The target, a DUF4385 domain-containing protein from the Terrabacteria group, posed a problem of mixed chemistry. One side of the site offered aromatic and aliphatic side chains, which are usually best buried. The other offered arginine, lysines and exposed loop backbone, which need polar partners to replace the water they lose. A 72-residue minibinder had to accommodate both.

Target sequence: MSYPYDGVDLRKHPEAYRVGRGEQGVFHAEPYKGELLPLWSFKTEEAARGSSEKIYAKFEGYRDEGDFVGMDVARKYLQMGWTRARRYAKYEGGKKSKPREKEDPEKARAAEAFREKWRTAAEDEEYLRLKEEHRRQNE

Starting binder: MFRLIKVEVLKNNDGELFVLGTYDNGSQLIIGAPNVDEEKAKRVAEAVTEPVEDHDSALDKLFDAADKVLKE

Structure prediction before any mutation:
Amino acid sequence: MSYPYDGVDLRKHPEAYRVGRGEQGVFHAEPYKGELLPLWSFKTEEAARGSSEKIYAKFEGYRDEGDFVGMDVARKYLQMGWTRARRYAKYEGGKKSKPREKEDPEKARAAEAFREKWRTAAEDEEYLRLKEEHRRQNE
Amino acid sequence: MFRLIKVEVLKNNDGELFVLGTYDNGSQLIIGAPNVDEEKAKRVAEAVTEPVEDHDSALDKLFDAADKVLKE
Repeated sequence: MSYPYDGVDLRKHPEAYRVGRGEQGVFHAEPYKGELLPLWSFKTEEAARGSSEKIYAKFEGYRDEGDFVGMDVARKYLQMGWTRARRYAKYEGGKKSKPREKEDPEKARAAEAFREKWRTAAEDEEYLRLKEEHRRQNE
Repeated sequence: MFRLIKVEVLKNNDGELFVLGTYDNGSQLIIGAPNVDEEKAKRVAEAVTEPVEDHDSALDKLFDAADKVLKE
């Protein structure tokens, strides 16, 4: 299934955006992919902290502009950082067939850095208000 | 069931490399790929031919193919 907003400038046509589930659509949502993916990293705890801070700063900037789609895509990049870092913390090479006996502590801290920012974004009162309005009007 | 149809190389501002797998149902999945280039990405795509039933299976197959191809 292709996304309804492939090839759409979502800053100009936010009504085409669908929130979806989890991290769905993060690679289809332009111009926000082009603004957020360059900032995304989870290779070390330090990289994940810097990345989550930069992506959260983008979320705040989008919030200041009233740009719900930007806010939601930024939230999804934070979630993706969390889920990927957690996968590497729990599984050797990220493979579920090779579970670690104990989680890798550095990768777990990388995941937590993203989770903290994701939670803050997901619980933001302006974000929640705009999300409900967007879904009611467009979905 | 859905099948991998494309693998792309993505890079962030720090030069970290990833592969992005695109599937025929529109799903896209990303993994870290520190030694990837376009030729290796094509080989990863060629190595993953069987359909999958869910995202966890798709990620495992993508990781396995990337691990094999990128360890040259």

All structures here were computed, and every verdict on binding is a prediction drawn from a modelled interface, not a measurement.

At the start, the binder's strands laid Leu10, Phe18, Leu20 and Ile30 against the target's Phe27, Leu37 and Trp40. Its second helix presented aspartates to the target's Arg87, Lys95 and Lys96. Each round altered the best design so far, called the parent sequence.

## Round 1: position 67

The Asp67Asn variant was predicted to bind about as strongly as the parent sequence. Asp67, on the binder's second helix, had formed a salt bridge with the target's Lys95, which the neutral asparagine only grazed. The bridge appeared dispensable, perhaps because the binder's Asp64 also paired with that lysine. The substitution was not kept.

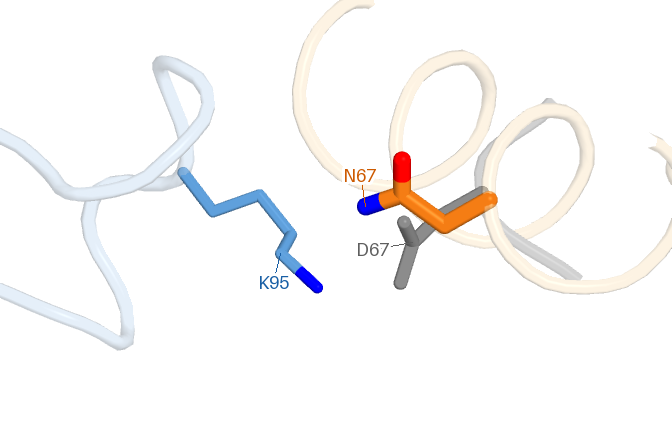
Asp67Asn beside the target's Lys95, with the old side chain in gray, the new one in orange and target residues in blue. Dashes in these pictures mark polar contacts in a single prediction; the discussion ignores those that don't recur across predictions.

## Round 2: positions 18, 30 and 56

Phe18Leu, Ile30Leu and Asp56Leu together were expected to make a far looser binder. The strand residues Phe18 and Ile30 had rested against the target's Trp40, with Ile30 also touching Phe27, while the helical Asp56 had formed salt bridges with the target's Arg87 and Lys96. The variant could not be placed reliably on the target and was dropped. Altered packing or the lost charge could have been responsible.

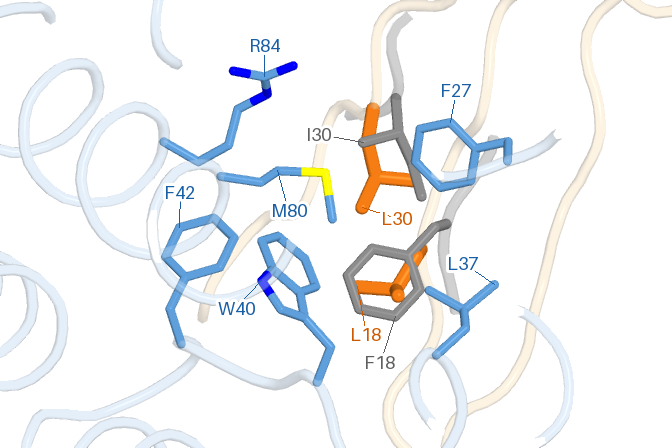
Ile30Leu and Phe18Leu among target residues including Phe27, Trp40 and Arg84.

## Round 3: positions 16, 25 and 67

Introduced together, Glu16Trp, Asn25Leu and Asp67Ile were a large predicted setback, and were discarded. The binder's Glu16, on the second strand, had hydrogen-bonded to the target's Ser41 and lain against Lys43, while its loop residue Asn25 had no regular partner. No trustworthy complex emerged. All three changes made polar positions hydrophobic, but round 1 suggested that losing the Asp67 bridge was not explanation enough.

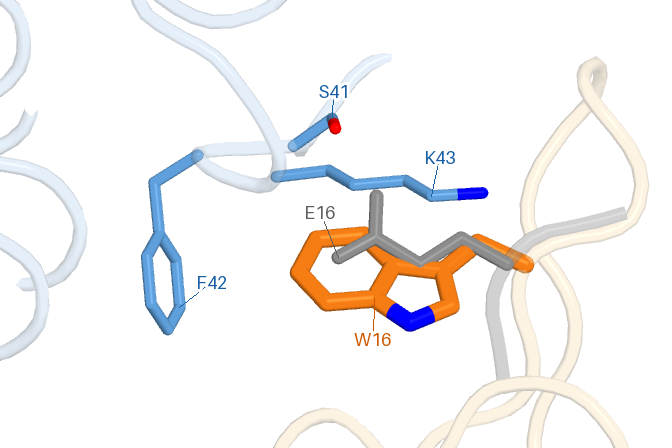
Glu16Trp near the target's Ser41, Phe42 and Lys43.

## Round 4: position 59

The Leu59Phe variant was predicted to bind more strongly, and became the parent sequence. Leucine, on the binder's second helix, had reached only the target's Arg87, whereas phenylalanine also met Tyr88 and Gly94. The broad ring apparently filled this space better, even though the binder lost hydrogen bonds at Ile30 and Asp60 and the salt bridge at Asp67.

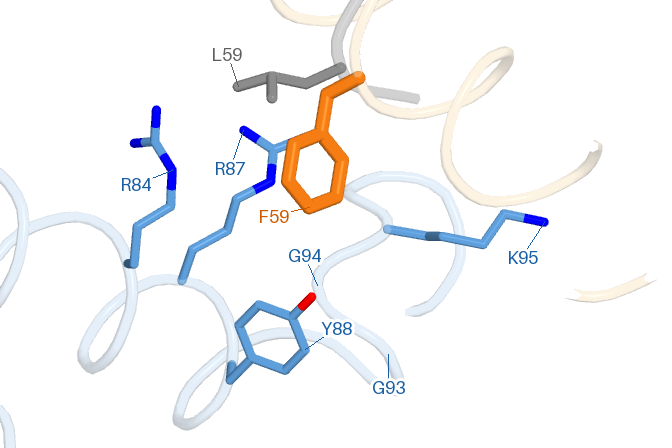
Leu59Phe with nearby target residues, including Arg87, Tyr88 and Gly94.

## Round 5: positions 20 and 26

Leu20Gln with Gly26Lys was predicted to make the binder much looser, so neither was retained. In the binder's strands, Leu20 had covered the target's Phe27, and the Gly26 backbone had hydrogen-bonded to the target's His28. The variant's position on the target was uncertain. Glutamine may have been too polar for the aromatic surface, or lysine too bulky for a glycine site.

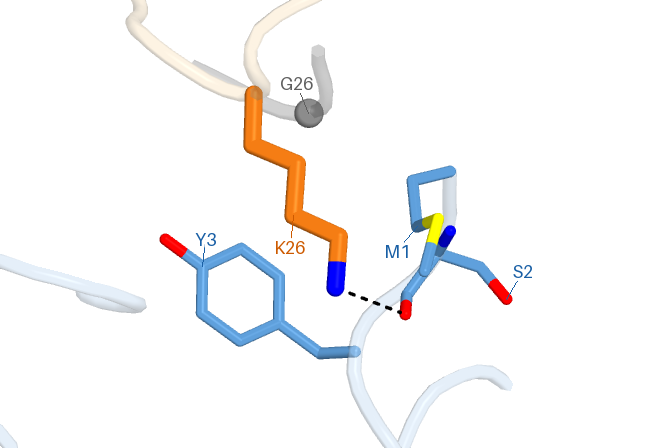
Gly26Lys near the target's Met1, Ser2 and Tyr3.

## Round 6: position 28

Gln28His was a predicted setback for binding and was rejected. Like glutamine, histidine on the binder's third strand touched the target's Phe27 and hydrogen-bonded to the target's His28. However, the bond from the binder's Gly26 backbone to that same target histidine disappeared. The stiffer ring may have preserved its own contacts at a neighbour's expense.

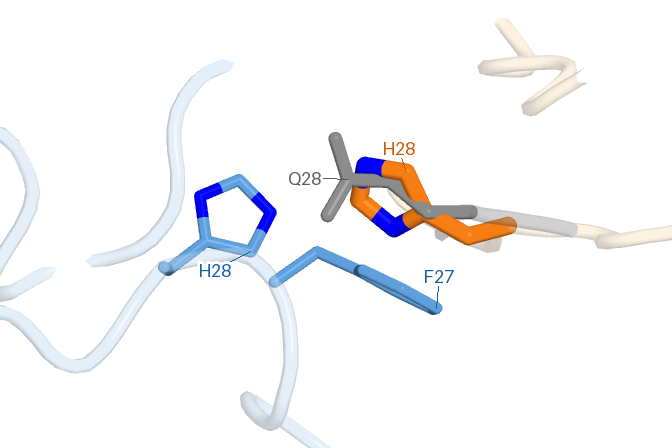
The binder's Gln28His beside the target's Phe27 and His28.

## Round 7: positions 24, 26 and 30

The variant carrying Asp24Tyr, Gly26Pro and Ile30Arg was expected to bind far less strongly, and was set aside. The binder's loop residue Asp24 had made no lasting contact, and the variant gave no dependable complex to inspect. Proline removes a backbone hydrogen-bond donor and could have distorted the strand, while arginine brought a charge where isoleucine had met the target's Phe27 and Trp40. Either was a plausible cause.

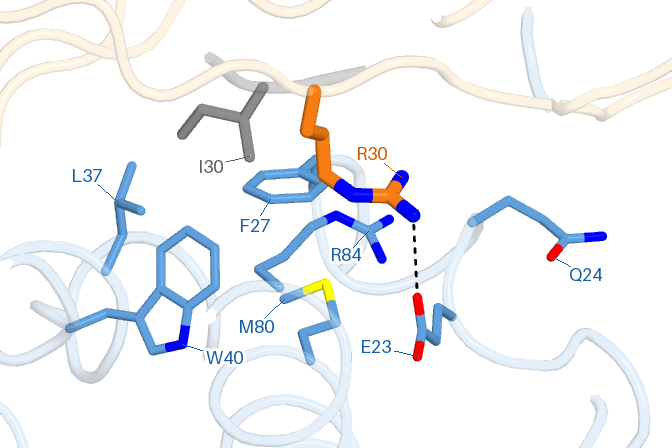
Ile30Arg among target residues including Phe27, Trp40 and Arg84.

## Round 8: positions 16, 31 and 59

Glu16His, Ile31Leu and Phe59Leu were predicted to make a much looser binder than the parent sequence, which stayed in place. His16 preserved the contacts with the target's Ser41 and Lys43, and binder strand position 31 only brushed the target's Tyr88 with either side chain. Leu59 gave up the target's Tyr88 and Gly94, reversing round 4. That probably contributed, although the contacts did not clearly explain so large a drop.

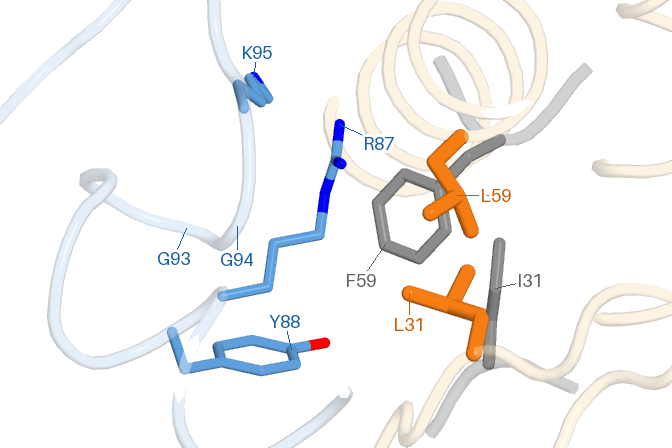
Phe59Leu and Ile31Leu near the target's Arg87, Tyr88 and Gly94.

## Round 9: positions 34, 57 and 63

Pro34Lys, Ser57Thr and Phe63His were together a predicted improvement, and all were carried forward. Binder positions 34, in a loop, and 57, in the second helix, had no consistent target contact before or after. Further along that helix, Phe63 had leaned on the target's Gly93 and Lys95. Histidine stayed against Lys95, met Tyr88, and hydrogen-bonded to Tyr88 and the Gly93 backbone. A polar ring plausibly suited these partners, though the three substitutions were never separated.

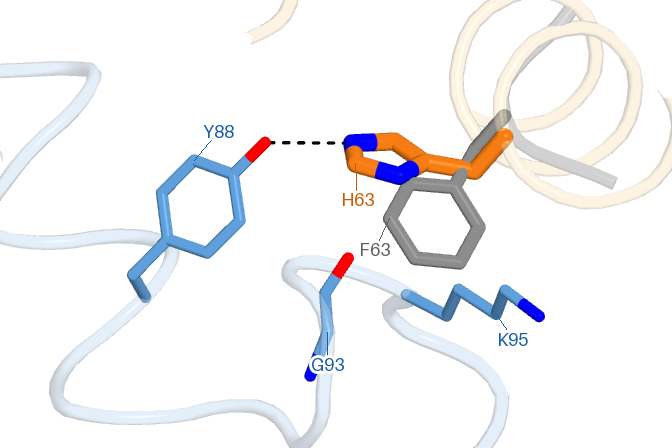
Phe63His with the target's Tyr88, Gly93 and Lys95.

## Round 10: position 33

The Ala33Glu variant was predicted to bind more strongly and became the parent sequence. Alanine in this binder loop had not engaged the target. Glutamate lay against the target's Tyr88 and formed a salt bridge with Lys107, while the binder's adjacent Gly32 gained a backbone hydrogen bond to Tyr88. Length and negative charge together seemed to anchor the loop.

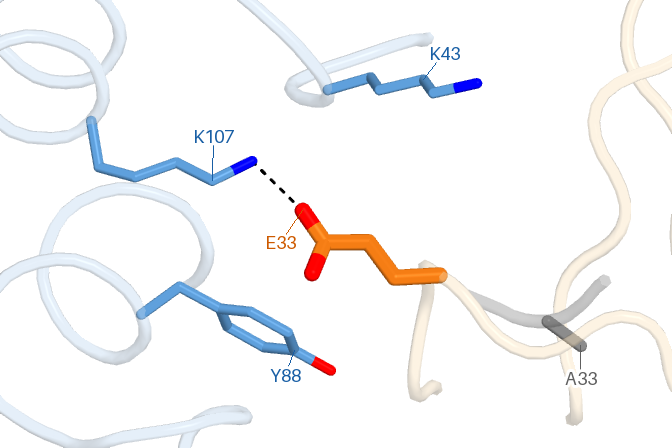
Ala33Glu with the target's Lys43, Tyr88 and Lys107.

## Round 11: position 33

Glu33His was expected to make the binder far looser, so glutamate stayed. Histidine held neither the target's Tyr88 nor Lys107, and the binder's Gly32 lost its bond to Tyr88. A mostly neutral ring presumably could not replace the carboxylate as a partner for lysine.

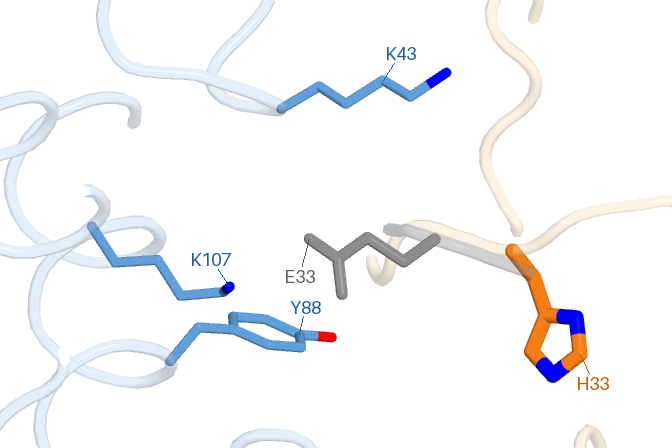
Glu33His with the target's Lys43, Tyr88 and Lys107.

## Round 12: positions 13 and 59

Introduced as a pair, Asn13Val and Phe59His were a predicted improvement, and both entered the parent sequence. In its binder loop, Val13 kept asparagine's packing and backbone hydrogen bond with the target's Pro38. His59 retained the ring contacts with the target's Arg87, Tyr88 and Gly94, added Lys95, and hydrogen-bonded to the backbone of Gly93 and Gly94. Those bonds offered a plausible but unisolated explanation, and the gain came despite the binder's Asp60 losing its bridge to Arg87.

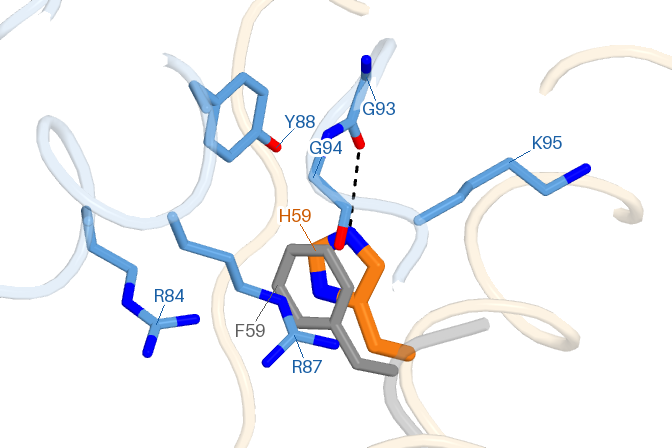
Phe59His among target residues including Arg87, Tyr88, Gly93, Gly94 and Lys95.

## Round 13: position 33

The Glu33Arg variant was predicted to bind much less strongly and was not kept. Arginine lost glutamate's contacts with the target's Tyr88 and Lys107, and the binder's Gly32 and His59 also let go of Tyr88. New polar contacts from the binder's His63 and Asp67 did not compensate. Repulsion from Lys107 may have contributed, but histidine had also fared badly, pointing to the missing negative charge as the shared cause.

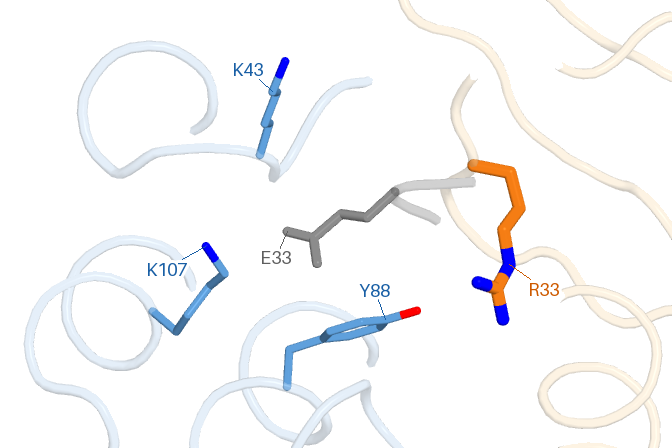
Glu33Arg with the target's Lys43, Tyr88 and Lys107.

## Round 14: position 13

Val13Phe was predicted to make a looser binder, and valine was retained. Phenylalanine preserved the interactions with the target's Pro38 and also reached Leu39, but the binder's distant His59 lost contact with the target's Tyr88. The larger side chain may have shifted the binder slightly, as the local contacts alone did not explain the decline.

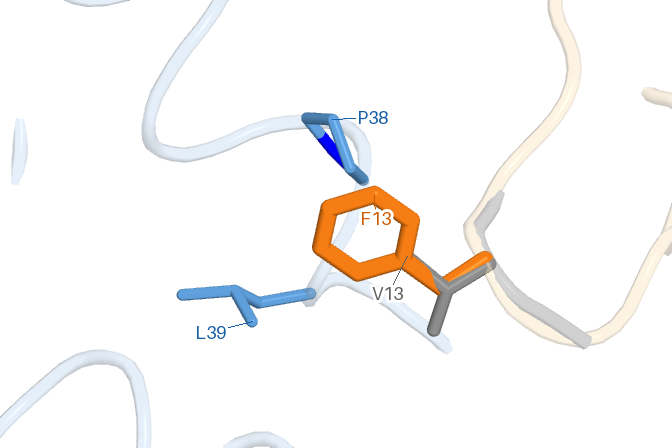
Val13Phe beside the target's Pro38 and Leu39.

## Round 15: positions 16, 18 and 33

Glu16Lys, Phe18Leu and Glu33Ile were together a large predicted setback and were abandoned. No reliable binding arrangement was found. The changes put a positive charge beside the target's Lys43, removed the ring against its Trp40, and took away the partner of its Lys107. The last loss matched rounds 11 and 13, though any of the three could have mattered.

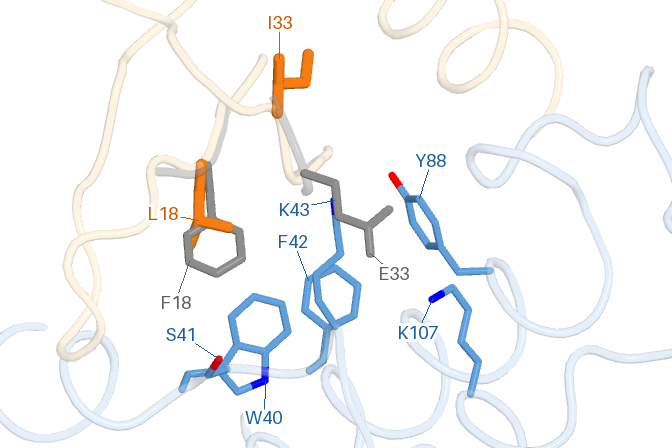
Phe18Leu and Glu33Ile among target residues including Trp40, Tyr88 and Lys107.

## Round 16: positions 13, 33 and 59

The variant with Val13Asn, Glu33Gly and His59Ile was expected to bind less strongly, leaving the parent sequence unchanged. Asn13 held the target's Pro38 as valine had. Gly33 lost the target's Tyr88 and Lys107, and Ile59 touched only Arg87, without histidine's bonds to the glycine loop. The binder's Asp60 regained its bridge to Arg87, and this and other new polar contacts may have softened the loss.

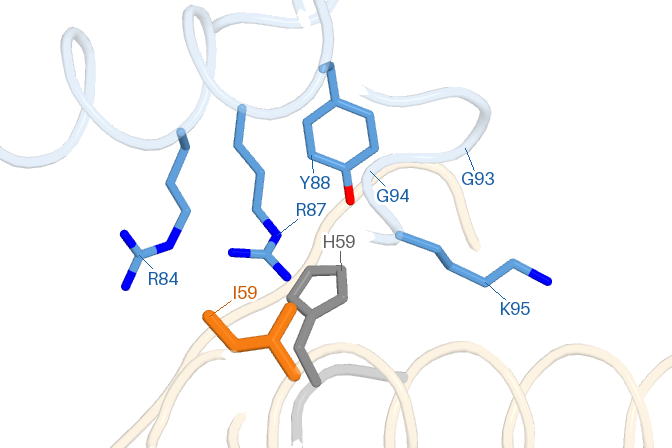
His59Ile near target residues including Arg87, Tyr88, Gly93 and Gly94.

## Round 17: position 18

Phe18Tyr was predicted to make the binder looser and was not adopted. Tyrosine stayed against the target's Trp40 and also touched Phe42, while the binder's Asp60 lost a hydrogen bond to the target's Ser97 backbone. The added hydroxyl gained no hydrogen bond to the target, so partly burying it may have carried a cost.

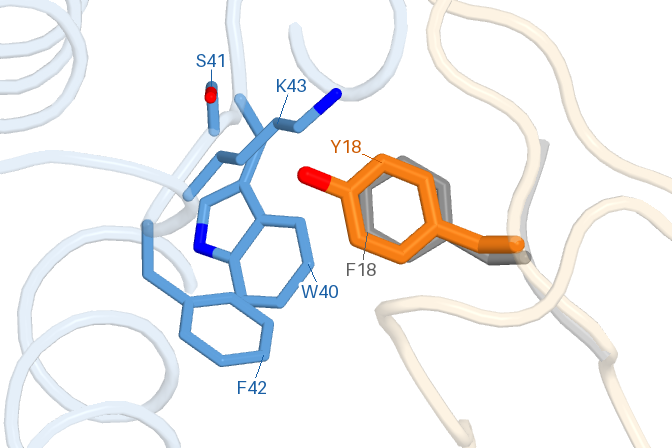
Phe18Tyr with the target's Trp40, Ser41, Phe42 and Lys43.

## What the predictions favored

The best design came from round 12. It differed from the start by Asn13Val, Ala33Glu, Pro34Lys, Ser57Thr, Leu59His and Phe63His, and was predicted to bind far better, with a confidently modelled interface.

Final binder: MFRLIKVEVLKNVDGELFVLGTYDNGSQLIIGEKNVDEEKAKRVAEAVTEPVEDHDTAHDKLHDAADKVLKE

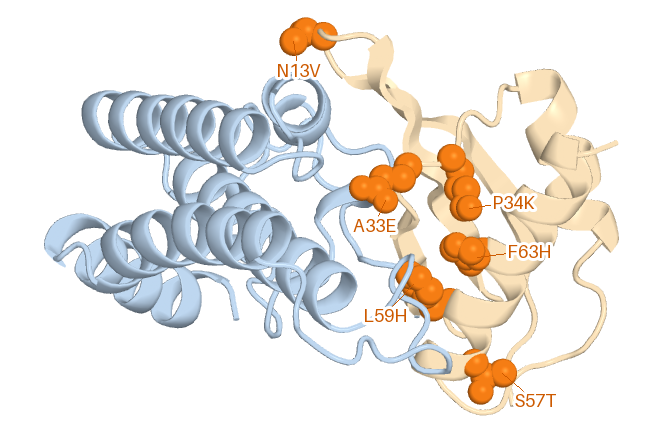
The whole final complex, with the target in pale blue, the binder in pale orange and side chains that differ from the start as orange spheres.

Against the target's Phe27, Leu37 and Trp40, the predictions favored keeping the binder's hydrophobic Leu10, Phe18, Leu20 and Ile30, although only position 18 was tested alone. Around that patch, they favored Gln28 over histidine against the target's His28, and valine over phenylalanine at position 13 beside the target's Pro38. The binder's Gly26 and Glu16 were changed only in combinations, all predicted to be much worse.

On the basic side, the clearest preference was for glutamate at binder position 33, reaching the target's Tyr88 and Lys107. Position 59 favored a ring over an aliphatic side chain, and the best design had histidines at 59 and 63 facing the target's Gly93 to Lys95 loop, though each arrived with other substitutions. The binder's Asp56, Asp60 and Asp64 supplied partners for the target's Arg87, Lys95, Lys96 and Ser97, whereas the charge on Asp67 seemed optional.

The predictions argued against removing or reversing the charge at position 33, adding polarity to the hydrophobic strand face, and enlarging positions 13 or 18 merely to touch more of the target.